Engineer: The target is a phage protein from Clostridium botulinum: MNMKKCTYVAILTQDLECGGYCITFPDFKGCITEGDDIADAYYMAHDALELHLTGMLEDGDEIPSPTDLKDIKLEKGQYTMIVQVEV

The starting nanobody, numbered sequentially along its chain, is: QVQLVESGGGSVQAGGSLRLSCAASGSISSKYRMGWYRQAPGKQRELVAAINSSGSAYYADFVKGRFTISRDNAKNTVYLQMNSLKPEDTAVYYCKAHPQISYDGEPLPRYWGQGTQVTVSS

A model of the two together, with the target as the first chain:
């Protein structure tokens, strides 16, 4: 079985109340995770995306094309992170 | 409702080994990232090691190959094998379960254990 490398943008939004980050994916509406700090956010984003894509492939869903980084509009307090997974 | 219970802590001489266990009582999804954290007096809690639902493990730099995290799905238990222990490893060690994903704003709970003391004497 050949593993496929998939790359998508994650949006990190600072949670000022807890000091961590809420993580969302423009290409996967409703897919959310959280990280306690920047380093944790990287691993959480990777793990969330990997799990989501694996579920889509198991269900036979078509994997969407990644949104171009330049087309993403960020709000105040948001950052982008490039996330690559093998599925 | 889930409770995480750590065991296996204790006192050991420098260079020794300990094996920590974290047993989940209750239903916990295999889609949780499991991790070990530690906190020494006067210091912030820090990640030691974590293992995701696919079995991939990652470690803090200070581990330097001395610790190994693993999980046993049949026992709903996560382990931390700690070898070549140093006095600097003295801390309370906590198990954490963190959901890898949430959908549509339905937050899944995070769980912490109560901690187990590890003391390493020179």
């Amino acid at each position: 079985m050949n593993m496929k490398k998939c790359t998508y943008v994650a949006i990190l939004t600072q949670d000022l109340e807890c000091g961590g980050y809420c993580i969302t994916f423009p290409d996967f509406k409703g897919c959310i995770t959280e990280g306690d700090d920047i380093a944790d956010a990287y691993y959480m984003a990777h793990d969330a995306l990997e799990l989501h894509l694996t579920g889509m492939l198991e269900d036979g869903d078509e994997i969407p094309s990644p949104t171009d980084l330049k087309d993403i509009k960020l709000e105040k307090g948001q950052y982008t992170m490039i996330v690559q997974v093998e599925v | 409702q889930v409770q995480l219970v750590e065991s296996g802590g204790g006192s050991v001489q420098a260079g020794g080994s300990l094996r920590l266990s974290c047993a989940a009582s209750g239903s916990i999804s295999s889609k949780y990232r499991m991790g070990w954290y530690r906190q020494a007096p006067g210091k912030q809690r820090e990640l030691v090691a974590a293992i995701n639902s696919s079995g991939s493990a990652y470690y803090a730099d200070f581990v330097k190959g001395r610790f190994t995290i693993s999980r046993d799905n049949a026992k709903n238990t996560v382990y931390l094998q700690m070898n070549s222990l140093k006095p600097e490893d003295t801390a309370v060690y906590y198990c954490k379960a963190h959901p890898q994903i949430s959908y549509d704003g339905e937050p899944l709970p995070r769980y912490w254990g109560q901690g187990t003391q590890v003391t390493v004497s020179s």

Where does it sit?

Analyst: Against an acidic helical face, including target D40, M44, D47, E50 and L51, and the neighboring stretch from target I32 to D36. All three CDRs make contact. Every structure and binding outcome here is computed, and none is measured.

Engineer: What does Y58R do in the nanobody's CDR2?

Analyst: It is predicted to improve binding. Tyrosine rests against target Y43; arginine preserves that packing and adds a salt bridge to target D40. That probably outweighs losing the S54 hydrogen bond to target E50 and the Q100 packing on target D47. This mutant becomes the running best.

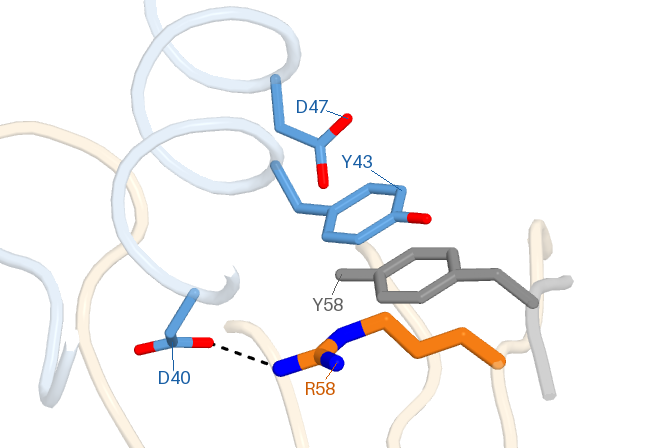
Y58R beside target D40, Y43 and D47, with the old side chain gray, the new one orange and target residues blue. Throughout, dashed lines are the polar contacts of just the one model drawn; the text goes by what most predictions agree on, which may be fewer bonds.

Engineer: And Q100R, in CDR3?

Analyst: Predicted binding is much weaker. Q100 hydrogen-bonds through its backbone to target T33, and the mutant has no reliable pose. Arginine may fit poorly here despite the acidic surroundings.

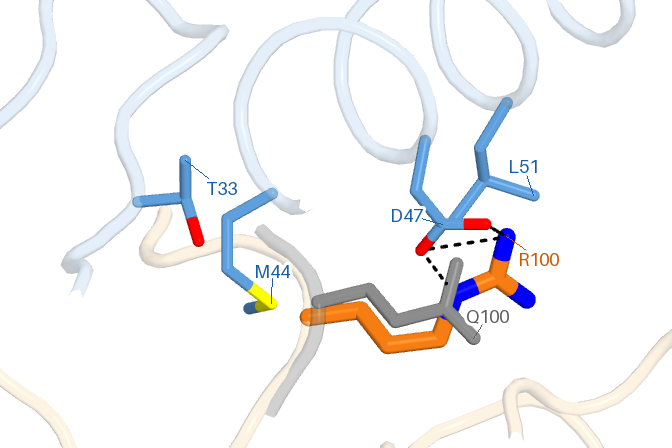
Q100R with target T33, M44, D47 and L51.

Engineer: What about K31N+R33Q+Y103P?

Analyst: Predicted affinity decreases sharply, and no convincing complex forms. In CDR1, K31 lies against target L51, while R33 pairs with target D40 and touches M44. In CDR3, Y103 contacts target C31 and H52. Lost charge, a lost ring or proline's backbone constraint could each contribute.

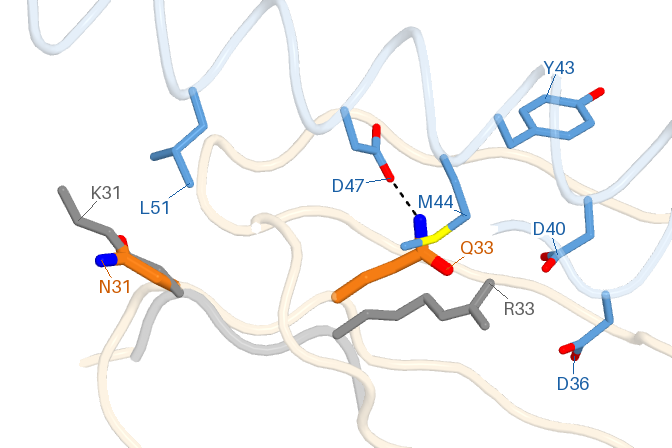
R33Q and K31N near target D40, M44, D47 and L51.

Engineer: How does K31W+Y103F+R110Y fare?

Analyst: It is predicted to impair binding severely, leaving the pose uncertain. Tyrosine cannot reproduce the salt bridge from CDR3's R110 to target E34, phenylalanine lacks a hydroxyl for hydrogen bonding to target H52, and tryptophan adds bulk near target L51. Their effects can't be separated.

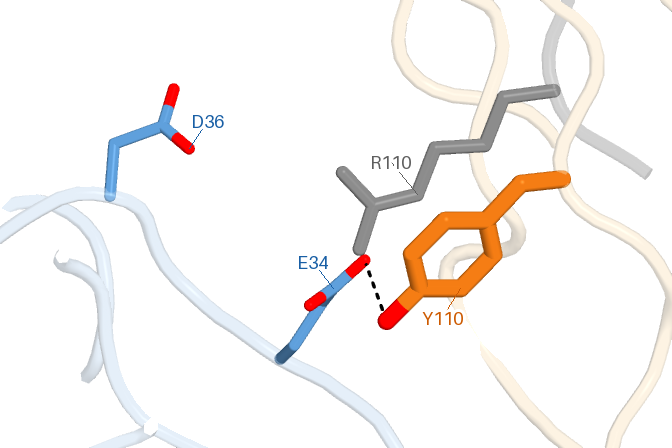
R110Y beside target E34 and D36.

Engineer: What happens with H98G in CDR3?

Analyst: Predicted affinity is far lower. Histidine leans on target M44, whereas the glycine mutant finds no dependable placement. Removing the side chain plausibly leaves a gap and loosens the loop.

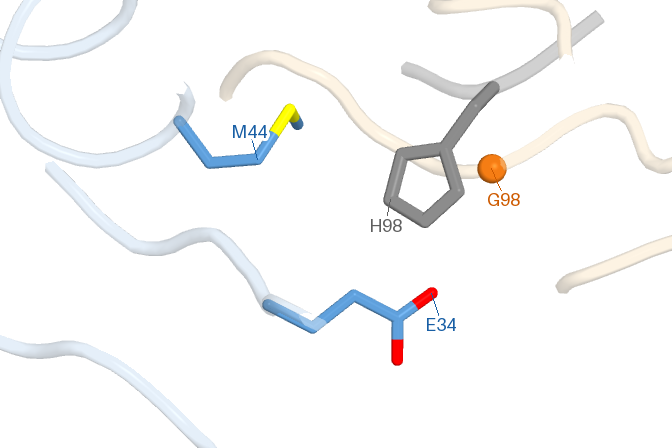
H98G with target E34 and M44.

Engineer: And K31R+I101V+S102T?

Analyst: Predicted binding is much weaker, with no trustworthy pose. In CDR3, I101 nestles against target C31, A48 and H52, and S102 pairs backbone to backbone with target I32. Shortening the first or branching the second could disturb that fit, though K31R, near target L51, may also matter.

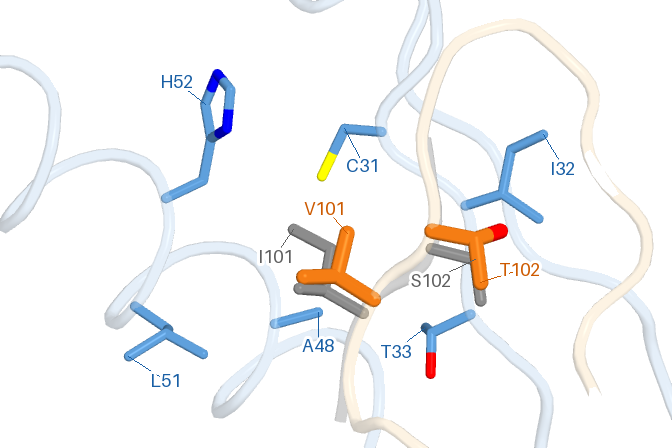
I101V and S102T near target C31, I32, A48, L51 and H52.

Engineer: What does A57P+R58Y+H98G give?

Analyst: A large decrease in predicted affinity, and an unresolved pose. It gives up the R58 salt bridge to target D40 and includes H98G, already damaging alone. A57 in CDR2 has no lasting contact, and the proline's effect is unknown.

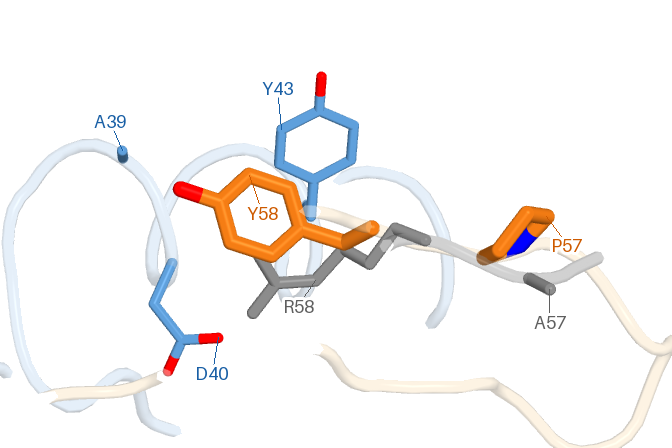
R58Y and A57P near target A39, D40 and Y43.

Engineer: How about P99T+I101F+Y103W, all in CDR3?

Analyst: Predicted affinity is far lower, without a credible complex. P99 only grazes target T33 and M44, but may hold the loop's shape. The bigger side chains at 101 and 103 could also crowd target C31 and H52.

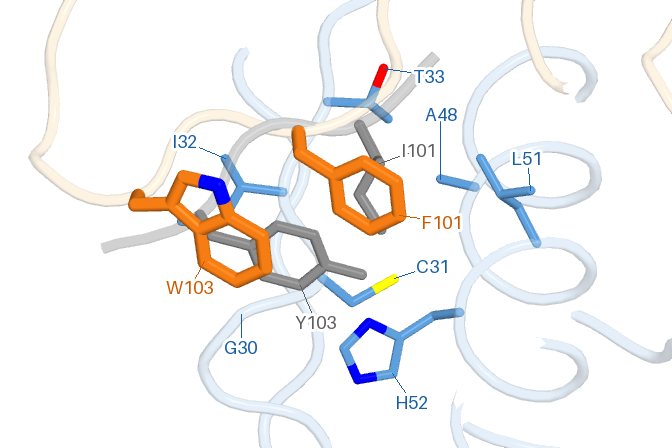
I101F and Y103W around target C31, A48, L51 and H52.

Engineer: What about S54R+S56D+H98R?

Analyst: Predicted affinity increases. In CDR2, S54 only brushes target E50, while R54 forms a salt bridge with it and hydrogen-bonds to the backbone of target E86. R98 keeps the packing on target M44 and adds salt bridges to target D36 and D40. Elsewhere, R33 and Q100 gain contacts with target D47.

The new ion pairs probably offset the apparent costs: Y103 loses its contacts, and D56, replacing a serine with no steady contact, puts negative charge near target E50. No substitution is isolated, and all three enter the running best.

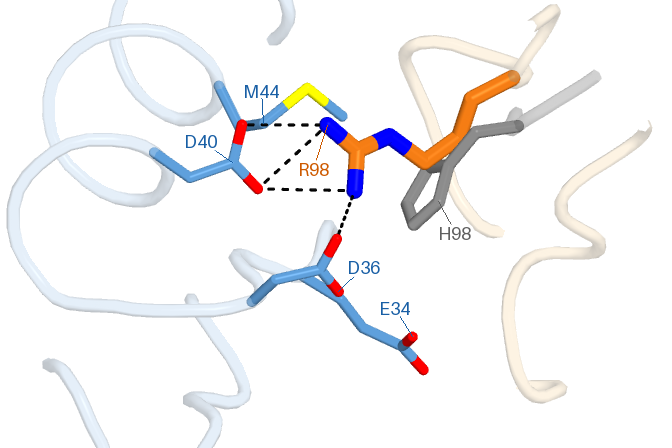
H98R with target E34, D36, D40 and M44.

Engineer: And S29F+R33I, in CDR1?

Analyst: The pair is predicted to impair binding greatly. Isoleucine trades salt bridges with target D40 and D47 for packing on target M44. Position 29 has no steady contact before or after, yet K31 loses its contact with target L51, and CDR3's L108 loses a backbone hydrogen bond to target E34. The loops may have shifted.

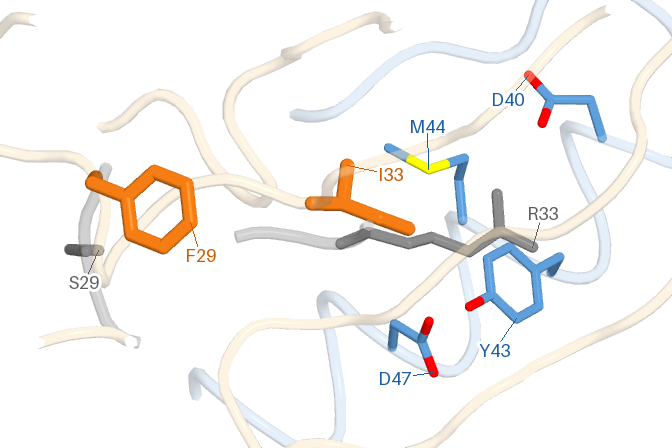
R33I and S29F with target D40, Y43, M44 and D47.

Engineer: What does Q100R do on this running best?

Analyst: Predicted binding is again much weaker, with no settled pose. Besides its backbone bond to target T33, glutamine now lies against target D47 and hydrogen-bonds to that residue's backbone. A longer, charged side chain may not fit so close to the helix.

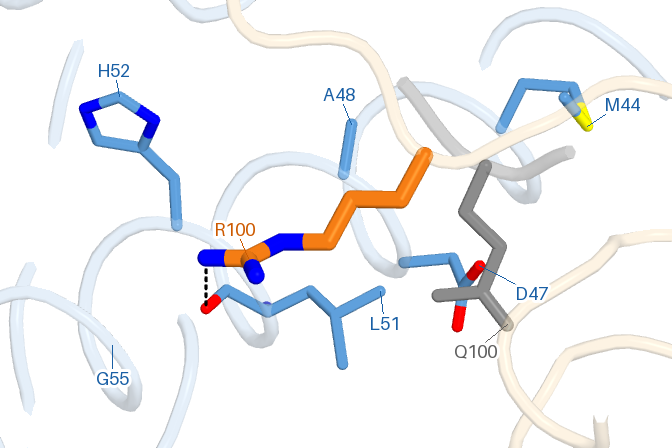
Q100R near target M44, D47, A48 and L51.

Engineer: How does I51V+I101V fare?

Analyst: Predicted affinity falls steeply, and the placement becomes unreliable. Nanobody I51, in CDR2, makes no stable target contact, whereas I101 sits against target A48, L51 and H52. That makes I101V the likelier cause, though this pair can't establish it.

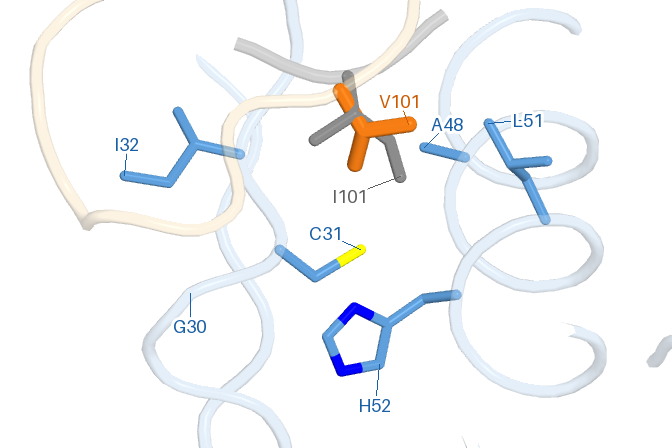
I101V among target I32, A48, L51 and H52.

Engineer: And I51V+Q100R+I101V?

Analyst: Predicted binding is far weaker, with no believable pose. Adjacent CDR3 residues that hold target D47 through H52 change together, and Q100R alone already brings a large predicted loss.

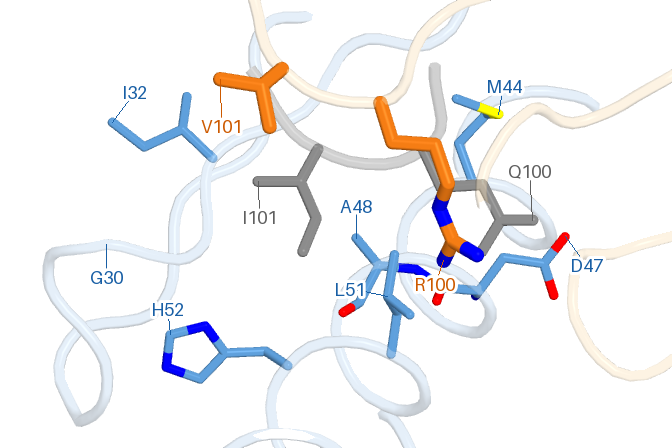
Q100R and I101V, laid onto the earlier design's pose, near target D47, A48, L51 and H52.

Engineer: What about I51V+Q100R+P109K?

Analyst: It is predicted to impair binding heavily, and the pose is again uncertain. Neither I51 nor CDR3's P109 steadily touches the target. Q100R could account for the result, and the added lysine doesn't rescue it.

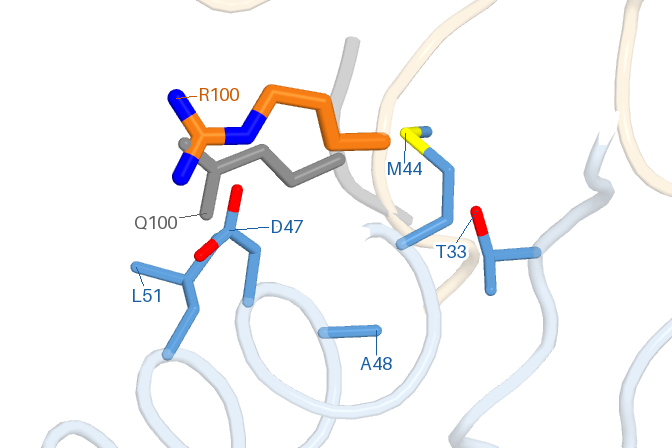
Q100R beside target T33, D47, A48 and L51.

Engineer: And I101V alone?

Analyst: Predicted affinity is much lower, with no secure pose. Valine is just one methylene smaller, so the packing against target A48, L51 and H52 seems to need isoleucine's full reach. This could also explain the other mutants carrying I101V.

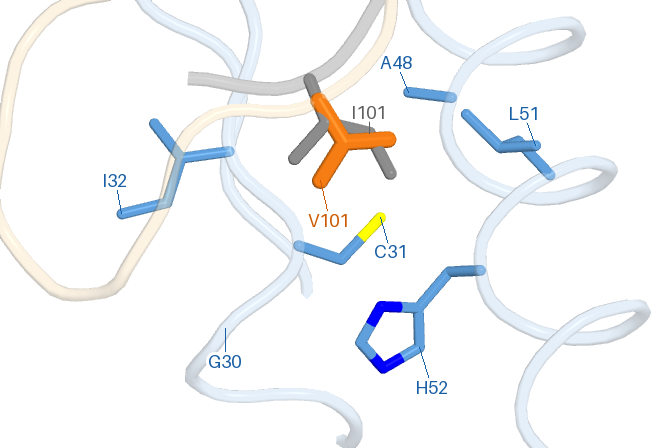
I101V with target C31, A48, L51 and H52.

Engineer: What does R33I+E106D do?

Analyst: Predicted binding is stronger, making this the running best. I33 replaces the salt bridges to target D40 and D47 with packing on target M44 and D47. CDR3 position 106 only skims target E34 either way, so the contacts don't fully explain the gain.

Perhaps nonpolar packing suffices with R98 already pairing with target D40. Since R33I fares so differently alongside S29F, either that phenylalanine is harmful or E106D helps, or both.

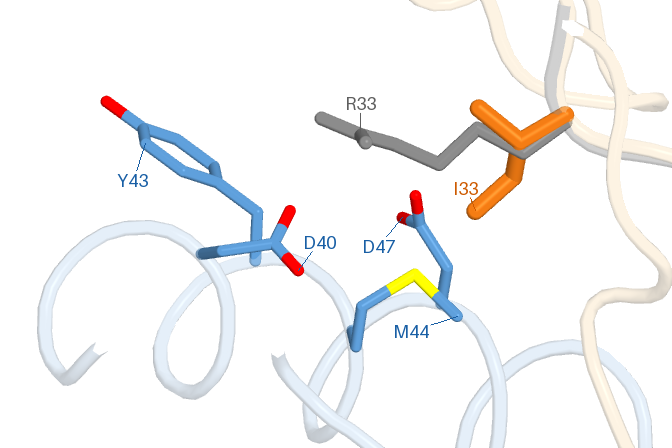
R33I beside target D40, Y43, M44 and D47.

Engineer: And I33R+R98G?

Analyst: Predicted affinity decreases greatly, and no reliable complex emerges. Glycine removes R98's salt bridges to target D36 and D40 and its packing on M44. Restoring R33 doesn't compensate. As with H98G, an empty position 98 is the probable problem.

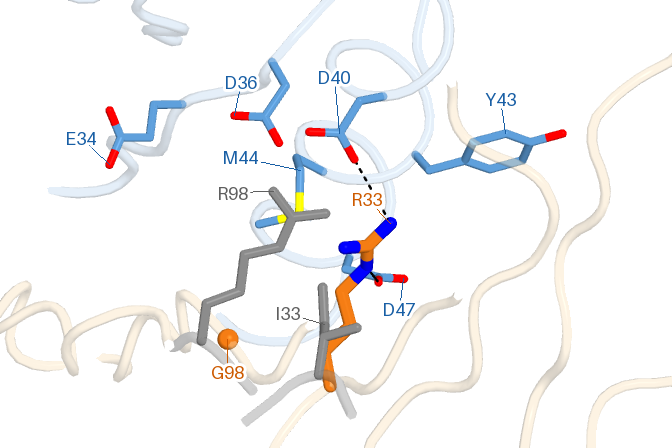
I33R and R98G near target D36, D40, M44 and D47.

Engineer: Which design is best overall?

Analyst: The one carrying R33I+S54R+S56D+Y58R+H98R+E106D. Its predicted binding is far stronger than the starting nanobody's, with moderate confidence in the interface. Its sequence is: QVQLVESGGGSVQAGGSLRLSCAASGSISSKYIMGWYRQAPGKQRELVAAINSRGDARYADFVKGRFTISRDNAKNTVYLQMNSLKPEDTAVYYCKARPQISYDGDPLPRYWGQGTQVTVSS

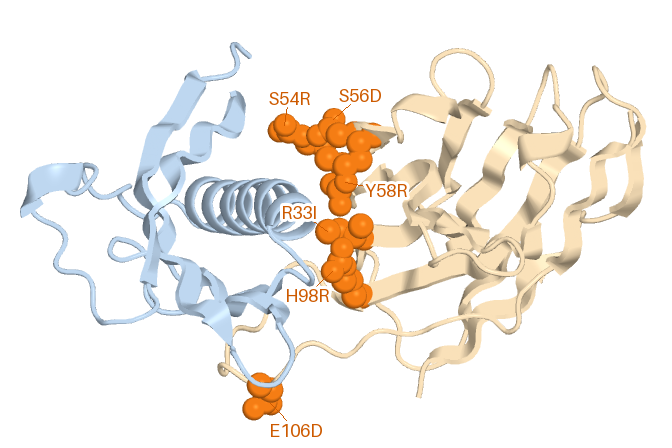
The whole final complex, target pale blue and nanobody pale orange, with side chains that differ from the start as orange spheres.

Engineer: So what does this target want from a binder?

Analyst: The predictions favor well-placed positive charges around a closely fitted CDR3. Nanobody R54 pairs with target E50, R98 with target D36 and D40, K96 with target D36, and R110 with target E34 and D36. Arginine is also favored at 58, although in the final model it keeps only its packing on target Y43.

At the center, they favor glutamine at 100 against target D47 and isoleucine at 101 against target A48, L51 and H52. Backbone bonds from Q100, S102 and L108 hold target T33, I32 and E34 respectively. Target M44 is covered by R98 and I33, though isoleucine's benefit depends on the accompanying substitutions.

They argue against glycine at 98, valine at 101 and arginine at 100, and less directly against phenylalanine at 29. Even on this acidic surface, positive charge appears to help only where it fits.